# Mutating a minibinder against a STAS/SEC14 domain-containing protein

The target is a STAS/SEC14 domain-containing protein from unclassified Bacterioplanoides.

Target sequence: MIDYLPISQGNALAFRIRGTVSLEQEQHWISELQKVIDEEGKLRMMVILEEDAQWGIKAGIEDLKFALKHSKEFEKIAIVSNSQVMKWLVSIDDFFASFLNISEQHFLPEQQAEAWQWVQQ

Starting binder sequence: EEEEEEEEEKKRRARRYLRESFPEFASRAESQLDELASSSSSSSSSREARLESLFLSLFRFIRKFLFAKDPTDEEQEEFLTLLDRIERLADQ

Co-folded model of the target and the binder:
């Protein structure tokens, strides 16, 4: 399930992900992101991952293909999570731990306001 | 000013690491996909678990490219090819 958050405006969008994301839900989400890229040229996102958030493999593939094709249009992505999903996204071997804050920003759920401010900066 | 220079140094090191790591990662991913494609004795659940593991590894590696380094056209094509291969195997 992908919930669009009402604070979204312009090229800065906010979403909450909970439960399993189906291929249909992912394709709809991608179409909304594509519309913003087409209209604004760039995209910024805050993505709140609930503890039970997960993608089916086909939905995950489509998500990653979209991100890869539009990598230059993504300006900022804030990930908000304190779940096992966050552990999978940022947990790497000792070498990659030293690069943790280079590519993206990760926030705890209590830092949601900070994440949203950062995305809009 | 010193903090900005340290951040740029970290980004340069990350980009260099990813560029140097890409050929080995891609070769390993292709080998795993070749094995999965040729194996008819694997159970459906074992195949799904191995495909999911490979996808997550690819996802984490590509994510680092997206934030630390833009992929070259060749790197992008290889990533897309690997993703297409995973998708085809998942449809079986």
């Amino acid at each position: 399930m992908i919930d669009y958050l009402p604070i979204s405006q312009g090229n800065a969008l906010a979403f909450r992900i909970r439960g399993t994301v189906s291929l249909e839900q992912e394709q709809h989400w991608i179409s909304e992101l594509q519309k913003v890229i087409d209209e604004e040229g760039k995209l910024r996102m805050m993505v709140i991952l609930e503890e039970d958030a997960q993608w089916g493999i086909k939905a995950g593939i489509e998500d990653l293909k979209f991100a890869l094709k539009h990598s230059k249009e993504f300006e900022k992505i804030a990930i908000v999570s304190n779940s096992q999903v966050m552990k999978w996204l940022v947990s790497i071997d000792d070498f990659f731990a030293s690069f943790l804050n280079i590519s993206e920003q990760h926030f705890l759920p209590e830092q949601q306001a900070e994440a949203w401010q950062w995305v809009q900066q | 000013e010193e903090e900005e220079e340290e951040e740029e140094e970290k980004k340069r090191r990350a980009r260099r690491y990813l560029r140097e790591s890409f050929p080995e990662f891609a070769s390993r991913a292709e080998s795993q996909l070749d094995e999965l494609a040729s194996s008819s004795s694997s159970s459906s659940s074992s195949r799904e678990a191995r495909l999911e593991s490979l996808f997550l590894s690819l996802f984490r590696f590509i994510r680092k490219f997206l934030f630390a380094k833009d992929p070259t056209d060749e790197e992008q094509e290889e990533f897309l090819t690997l993703l297409d291969r995973i998708e085809r195997l998942a449809d079986q």

Every structure and binding effect described here is predicted by computation, not measured.

Round 1. The binder mutation A90K ranks far lower than the starting design, which serves as the reference. A90, in the binder's third helix, only grazes target I57, and the lysine variant has no reliable pose. A charged side chain may be unwelcome beside that nonpolar residue.

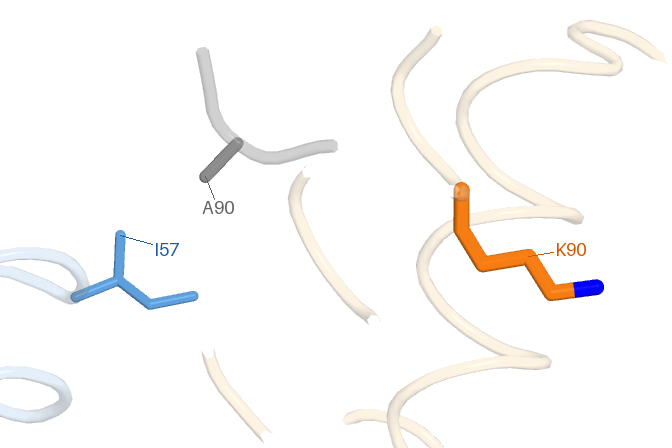
A90K near target I57, overlaid on the reference pose, with the old side chain gray, the new one orange and target residues blue. In every panel, a dashed line is a polar contact in that particular model; a bond that most other predictions lack is treated as absent in the text.

Round 2. With L58G, the modelled interaction gets much weaker. Binder L58 has no consistent target contact, so the contacts do not explain why the variant cannot be placed with confidence. Glycine removes a hydrophobic side chain and favors flexibility, which could unsettle the binder's second helix.

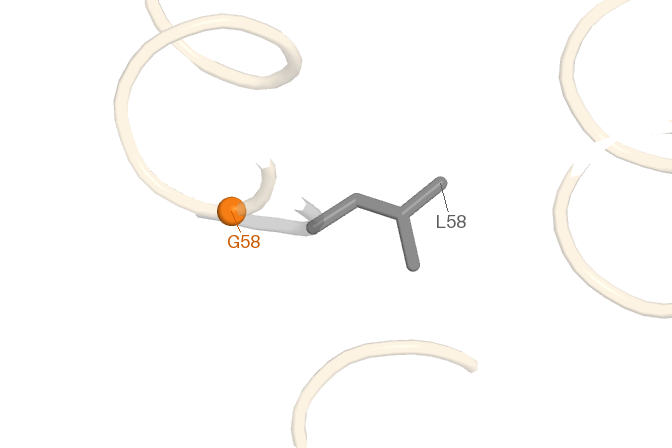
L58G overlaid on the reference pose, with no target residue near enough to draw.

Round 3. F59L is predicted to be tolerated, with no real change in rank. In the second helix, F59 lies against target L64 and L89, while leucine reaches only L64. Binder R63 trades its hydrogen bond to the target L89 backbone for a salt bridge with target D93. Binder R60 gains packing and a backbone hydrogen bond at target I92, which binder K64 leaves. These exchanges may roughly cancel, and the reference is unchanged.

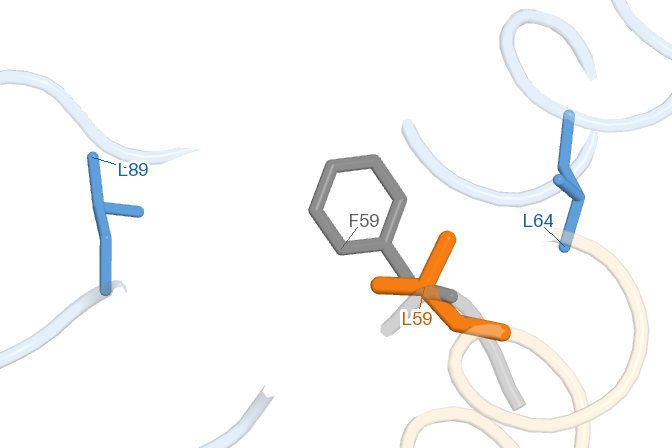
F59L with target L64 and L89.

Round 4. L51Y, R63K and Q76A together come out far behind in the prediction. Binder L51 and Q76 are marginal contacts, but R63 hydrogen-bonds to the target L89 backbone and pairs with target E104. Lysine keeps the charge without arginine's broad hydrogen-bonding group. That could matter, though the variant's uncertain pose cannot be traced to any one mutation.

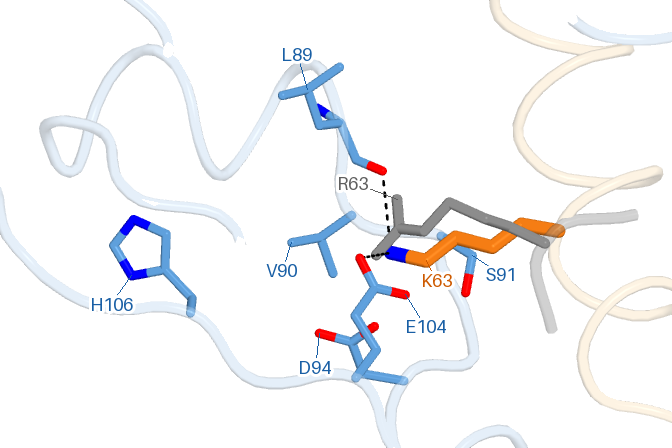
R63K with target residues including L89, D94 and E104.

Round 5. The combination F55Y, A68R and L83Y is predicted to be severely damaging. In the reference, binder F55 covers target I57, G60, I61 and L64, binder L83 meets target I61, L64 and K65, and binder A68 has no lasting contact. The tyrosines may force hydroxyl groups into a largely nonpolar patch, but there is no trustworthy pose to check.

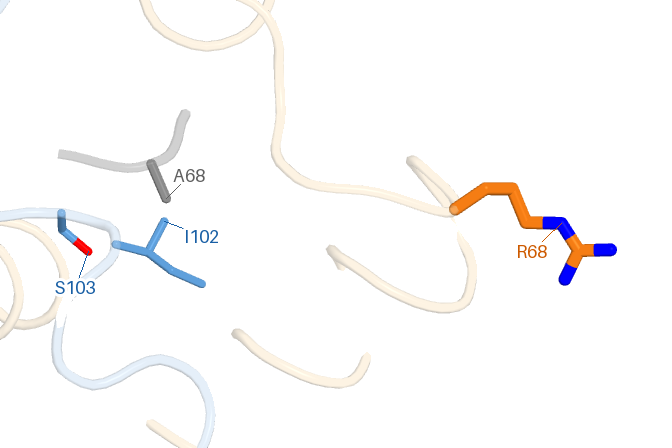
A68R overlaid on the reference pose, near target I102 and S103.

Round 6. L66I comes out ahead in the prediction and becomes the reference. Near the end of the second helix, isoleucine touches the same target residues as leucine: A67, L68 and S71. The new contacts are elsewhere, binder F67 with target L100 and binder L80 with target K69. The β-branched side chain may seat the binder a little differently while keeping this position hydrophobic.

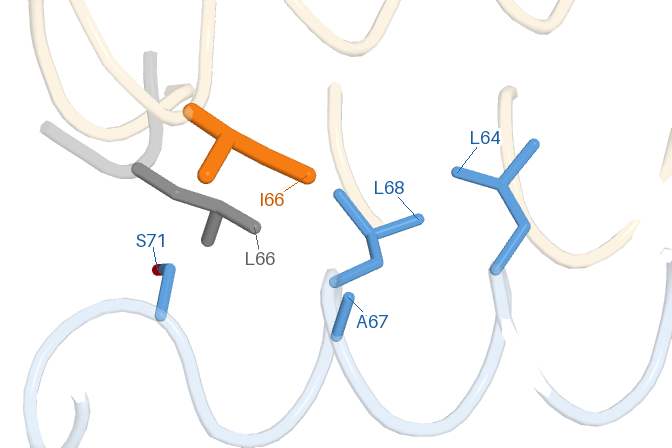
L66I with target L64, A67, L68 and S71.

Round 7. F59L, F67L and D91N rank far below the new reference, and no dependable pose emerges. Leucine at binder position 59 was tolerated earlier, which casts more suspicion on the other two. F67L removes a ring resting on target L100, S103 and E104, and D91N removes the charge that pairs with target K58.

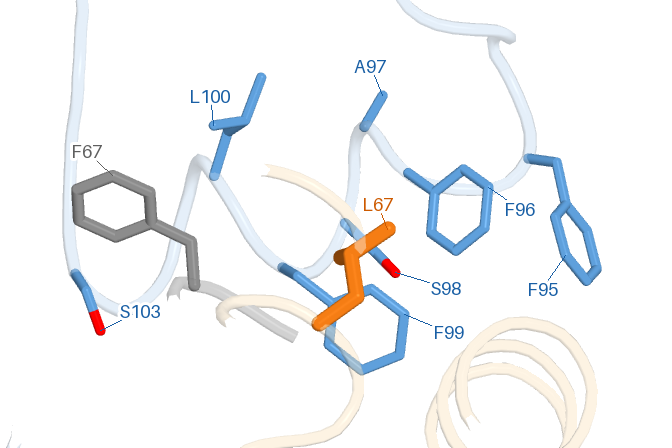
F67L overlaid on the reference pose, with target residues including F96, F99, L100 and S103.

Round 8. Under E52A, D70G and Q76M, the modelled interaction weakens sharply. In the reference, binder E52 brushes target I57, binder Q76 lies on target L68, and the loop residue D70 hydrogen-bonds to target S71 and touches target K72. Glycine cannot make side-chain contacts and may loosen the loop, although the unresolved pose leaves the cause open.

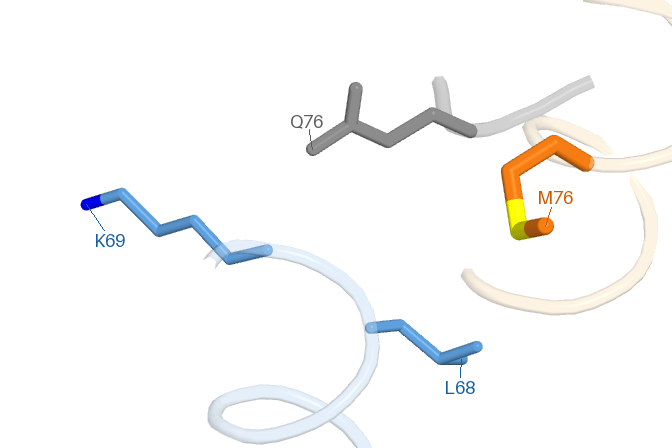
Q76M with target L68 and K69.

Round 9. L83R alone is predicted to be highly damaging. From the third helix, binder L83 packs against target L64 and K65, whereas the arginine variant finds no convincing placement. It probably puts a bulky positive group into a hydrophobic contact, next to a target lysine of the same charge.

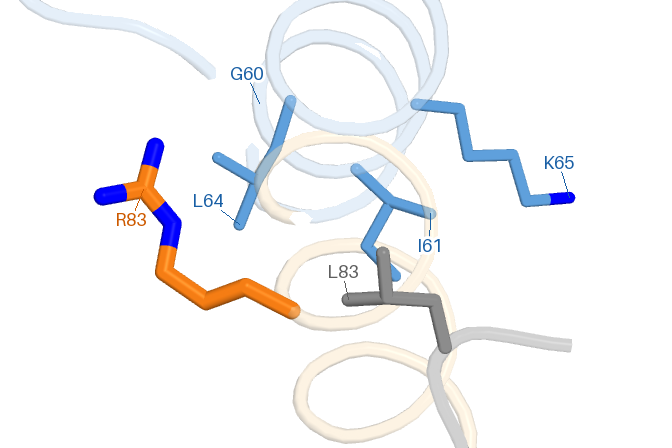
L83R overlaid on the reference pose, with target G60, I61, L64 and K65.

Round 10. L18Q, R63E and F67H fall far behind in the prediction. The first and last make binder contacts with target F96 and L100 more polar, while R63E puts an acid where arginine paired with target E104. Any of these could account for the lack of a reliable pose.

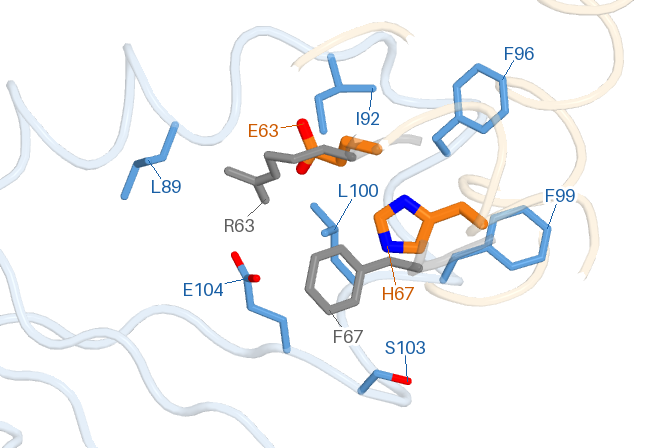
R63E and F67H overlaid on the reference pose, with target residues including L89, F96, L100 and E104.

Round 11. K11L, K64R and P71V are predicted to be advantageous, and all three join L66I in the reference. In the binder's loop, V71 packs on target L68, which proline only skimmed. Other contacts thin out: binder L11 gives up lysine's contact with target F99 and just reaches L100, R64 keeps target F96 but not I92, and F67 leaves target S103. Better coverage of L68 is a plausible source of the gain, but no mutation is tested alone.

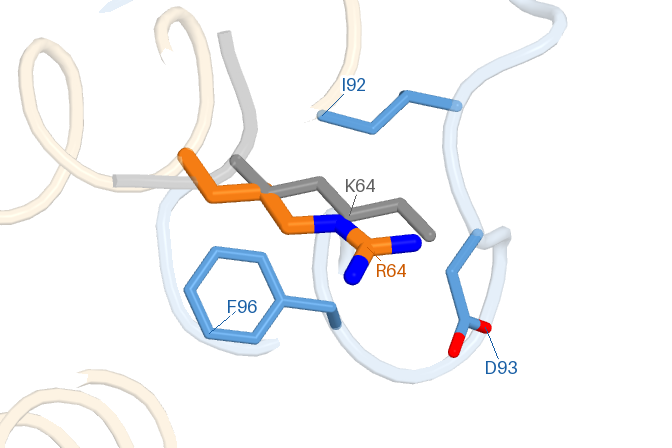
K64R with target I92, D93 and F96.

Round 12. The variant carrying R63Q, F67K and F79Y ranks much lower. Binder Q63 loses both the hydrogen bond to the target L89 backbone and the salt bridge to target E104. Binder K67 now pairs with E104 but gives up the ring's packing on target L100, while Y79 stays on target L68. The replacement salt bridge apparently does not make up for the losses.

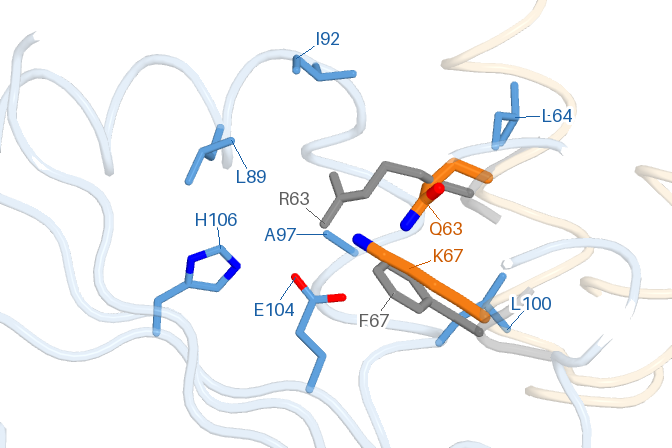
F67K and R63Q with target residues including L89, L100 and E104.

Round 13. With K69R, the modelled interaction gets weaker. In the binder's loop, K69 hydrogen-bonds to the backbone of target F74, while arginine holds no steady contact in this model. Binder Y17 and L18 also lose target F96. Binder F67 gains target I77, and Q76 swaps packing on target L68 for a backbone hydrogen bond, but these changes seem not to compensate.

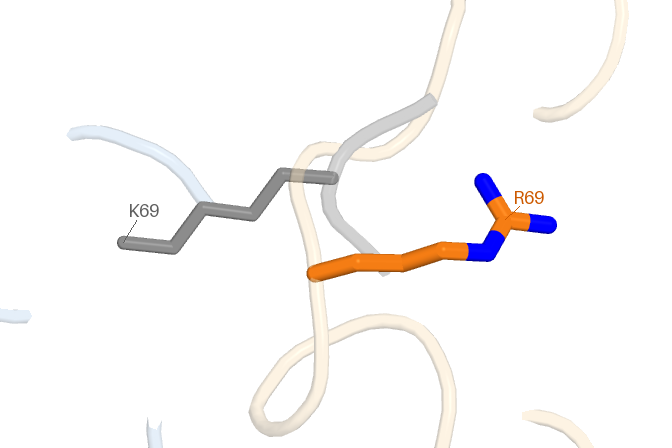
K69R with the earlier binder overlaid on the new pose and no target residue near enough to draw.

Round 14. K69R returns alongside E2F and L80N, and the set ranks about level with the reference, which stays in place. This time binder R69 hydrogen-bonds to the backbones of target F74 and E75, so arginine can reach this loop in some contexts. Binder N80 keeps target K65 but loses L68 and K69, and binder position 2 remains out of contact. Elsewhere, binder E87 loses its salt bridge to target K65, while Y17 and Q76 gain target F95 and K69 respectively. Gains and losses appear to balance.

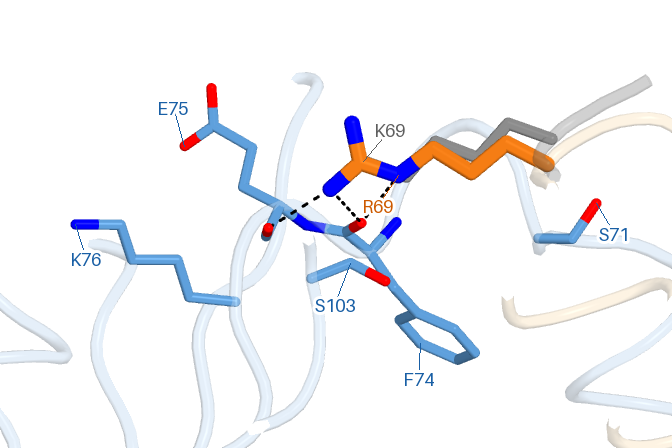
K69R with target residues including S71, F74 and E75.

Round 15. L18Q, L51A and D84R come out a long way behind in the prediction, with no credible pose. Binder L51 scarcely meets target I57, so the other two are the likelier causes. L18Q again places a polar group by target F96, and D84R turns a salt-bridge partner of target K65 into a like charge.

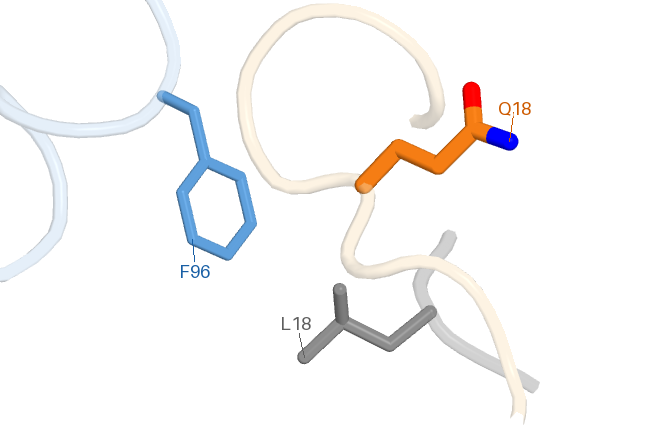
L18Q overlaid on the reference pose, with target F96.

Round 16. L51P, E52P and F79L are predicted to be very damaging. Binder positions 51 and 52 hardly touch target I57, but consecutive prolines are likely to distort the second helix. F79L also shrinks a binder side chain resting on target L68. Without a reliable pose, these effects cannot be separated.

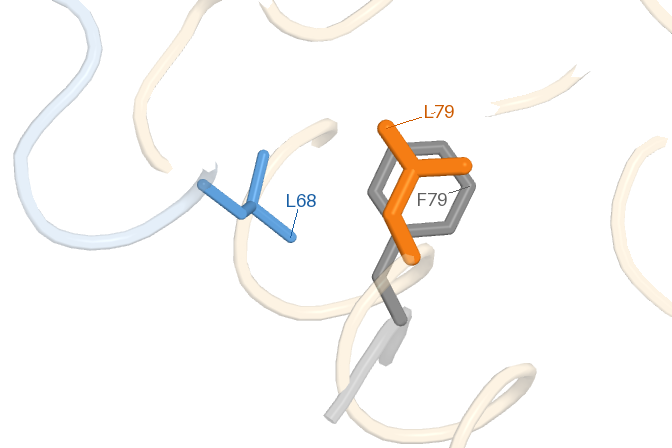
F79L with target L68.

Round 17. K10R, F59D and A90L rank higher and become the reference. Binder L90 packs on target I57, where alanine had no steady contact, and binder E52 joins it. Binder D59 still touches target L64, while R10 loses lysine's faint contact with target F99. Binder R63 switches its salt bridge from target E104 to target D63 and meets target L64, and binder I86 leaves target I61. Hydrophobic coverage of I57 would fit both this gain and the setback with A90K, though the three mutations share the credit.

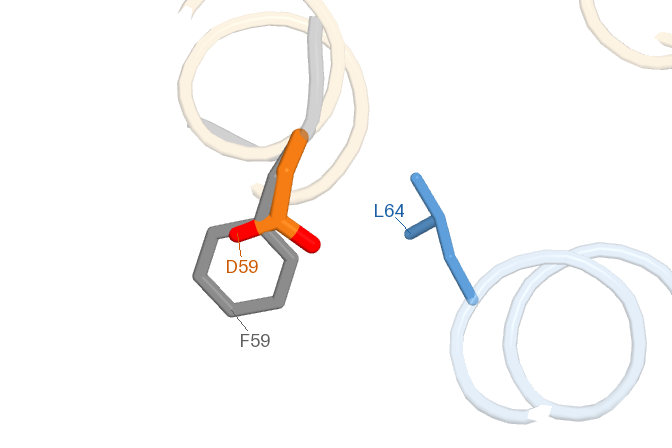
F59D with target L64.

The best design is the one from round 17, carrying K10R, K11L, F59D, K64R, L66I, P71V and A90L. It ranks far above the start, and its interface is predicted with confidence.

Final binder sequence: EEEEEEEEERLRRARRYLRESFPEFASRAESQLDELASSSSSSSSSREARLESLFLSLDRFIRRFIFAKDVTDEEQEEFLTLLDRIERLLDQ

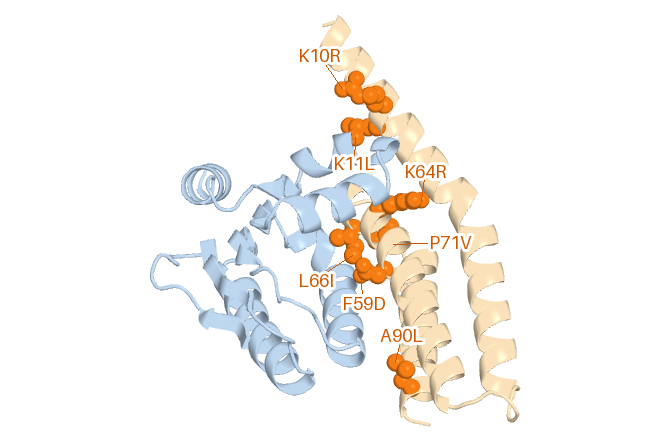
The final complex, with the target pale blue, the binder pale orange and the side chains that differ from the start as orange spheres.

The predictions favor nonpolar coverage of the target's helical face from I57 to L68. In the final model, binder F55 and L90 cover target I57, binder F55, I62 and L83 meet target L64, and binder I62, I66, V71, F79 and L80 surround target L68. Isoleucine at position 66 is the only gain isolated by a single mutation. A second hydrophobic patch, target F96, F99 and L100, takes binder L11, A14, L18 and the ring of F67. Binder position 59 is more permissive and needs no ring.

Around these patches, the models favor complementary charges: binder D84 and E87 for target K65, binder D91 for target K58, and binder R63 and R64 for target D63 and D93. At binder position 69, lysine holds the target F74 backbone more consistently than arginine.

The predictions argue against arginine at binder position 83, lysine at 90 and glycine at 58. Replacing binder L18, R63 or F67, reversing the charge at 84, or putting prolines in the second helix also looks unfavorable, though that evidence comes only from combined mutations.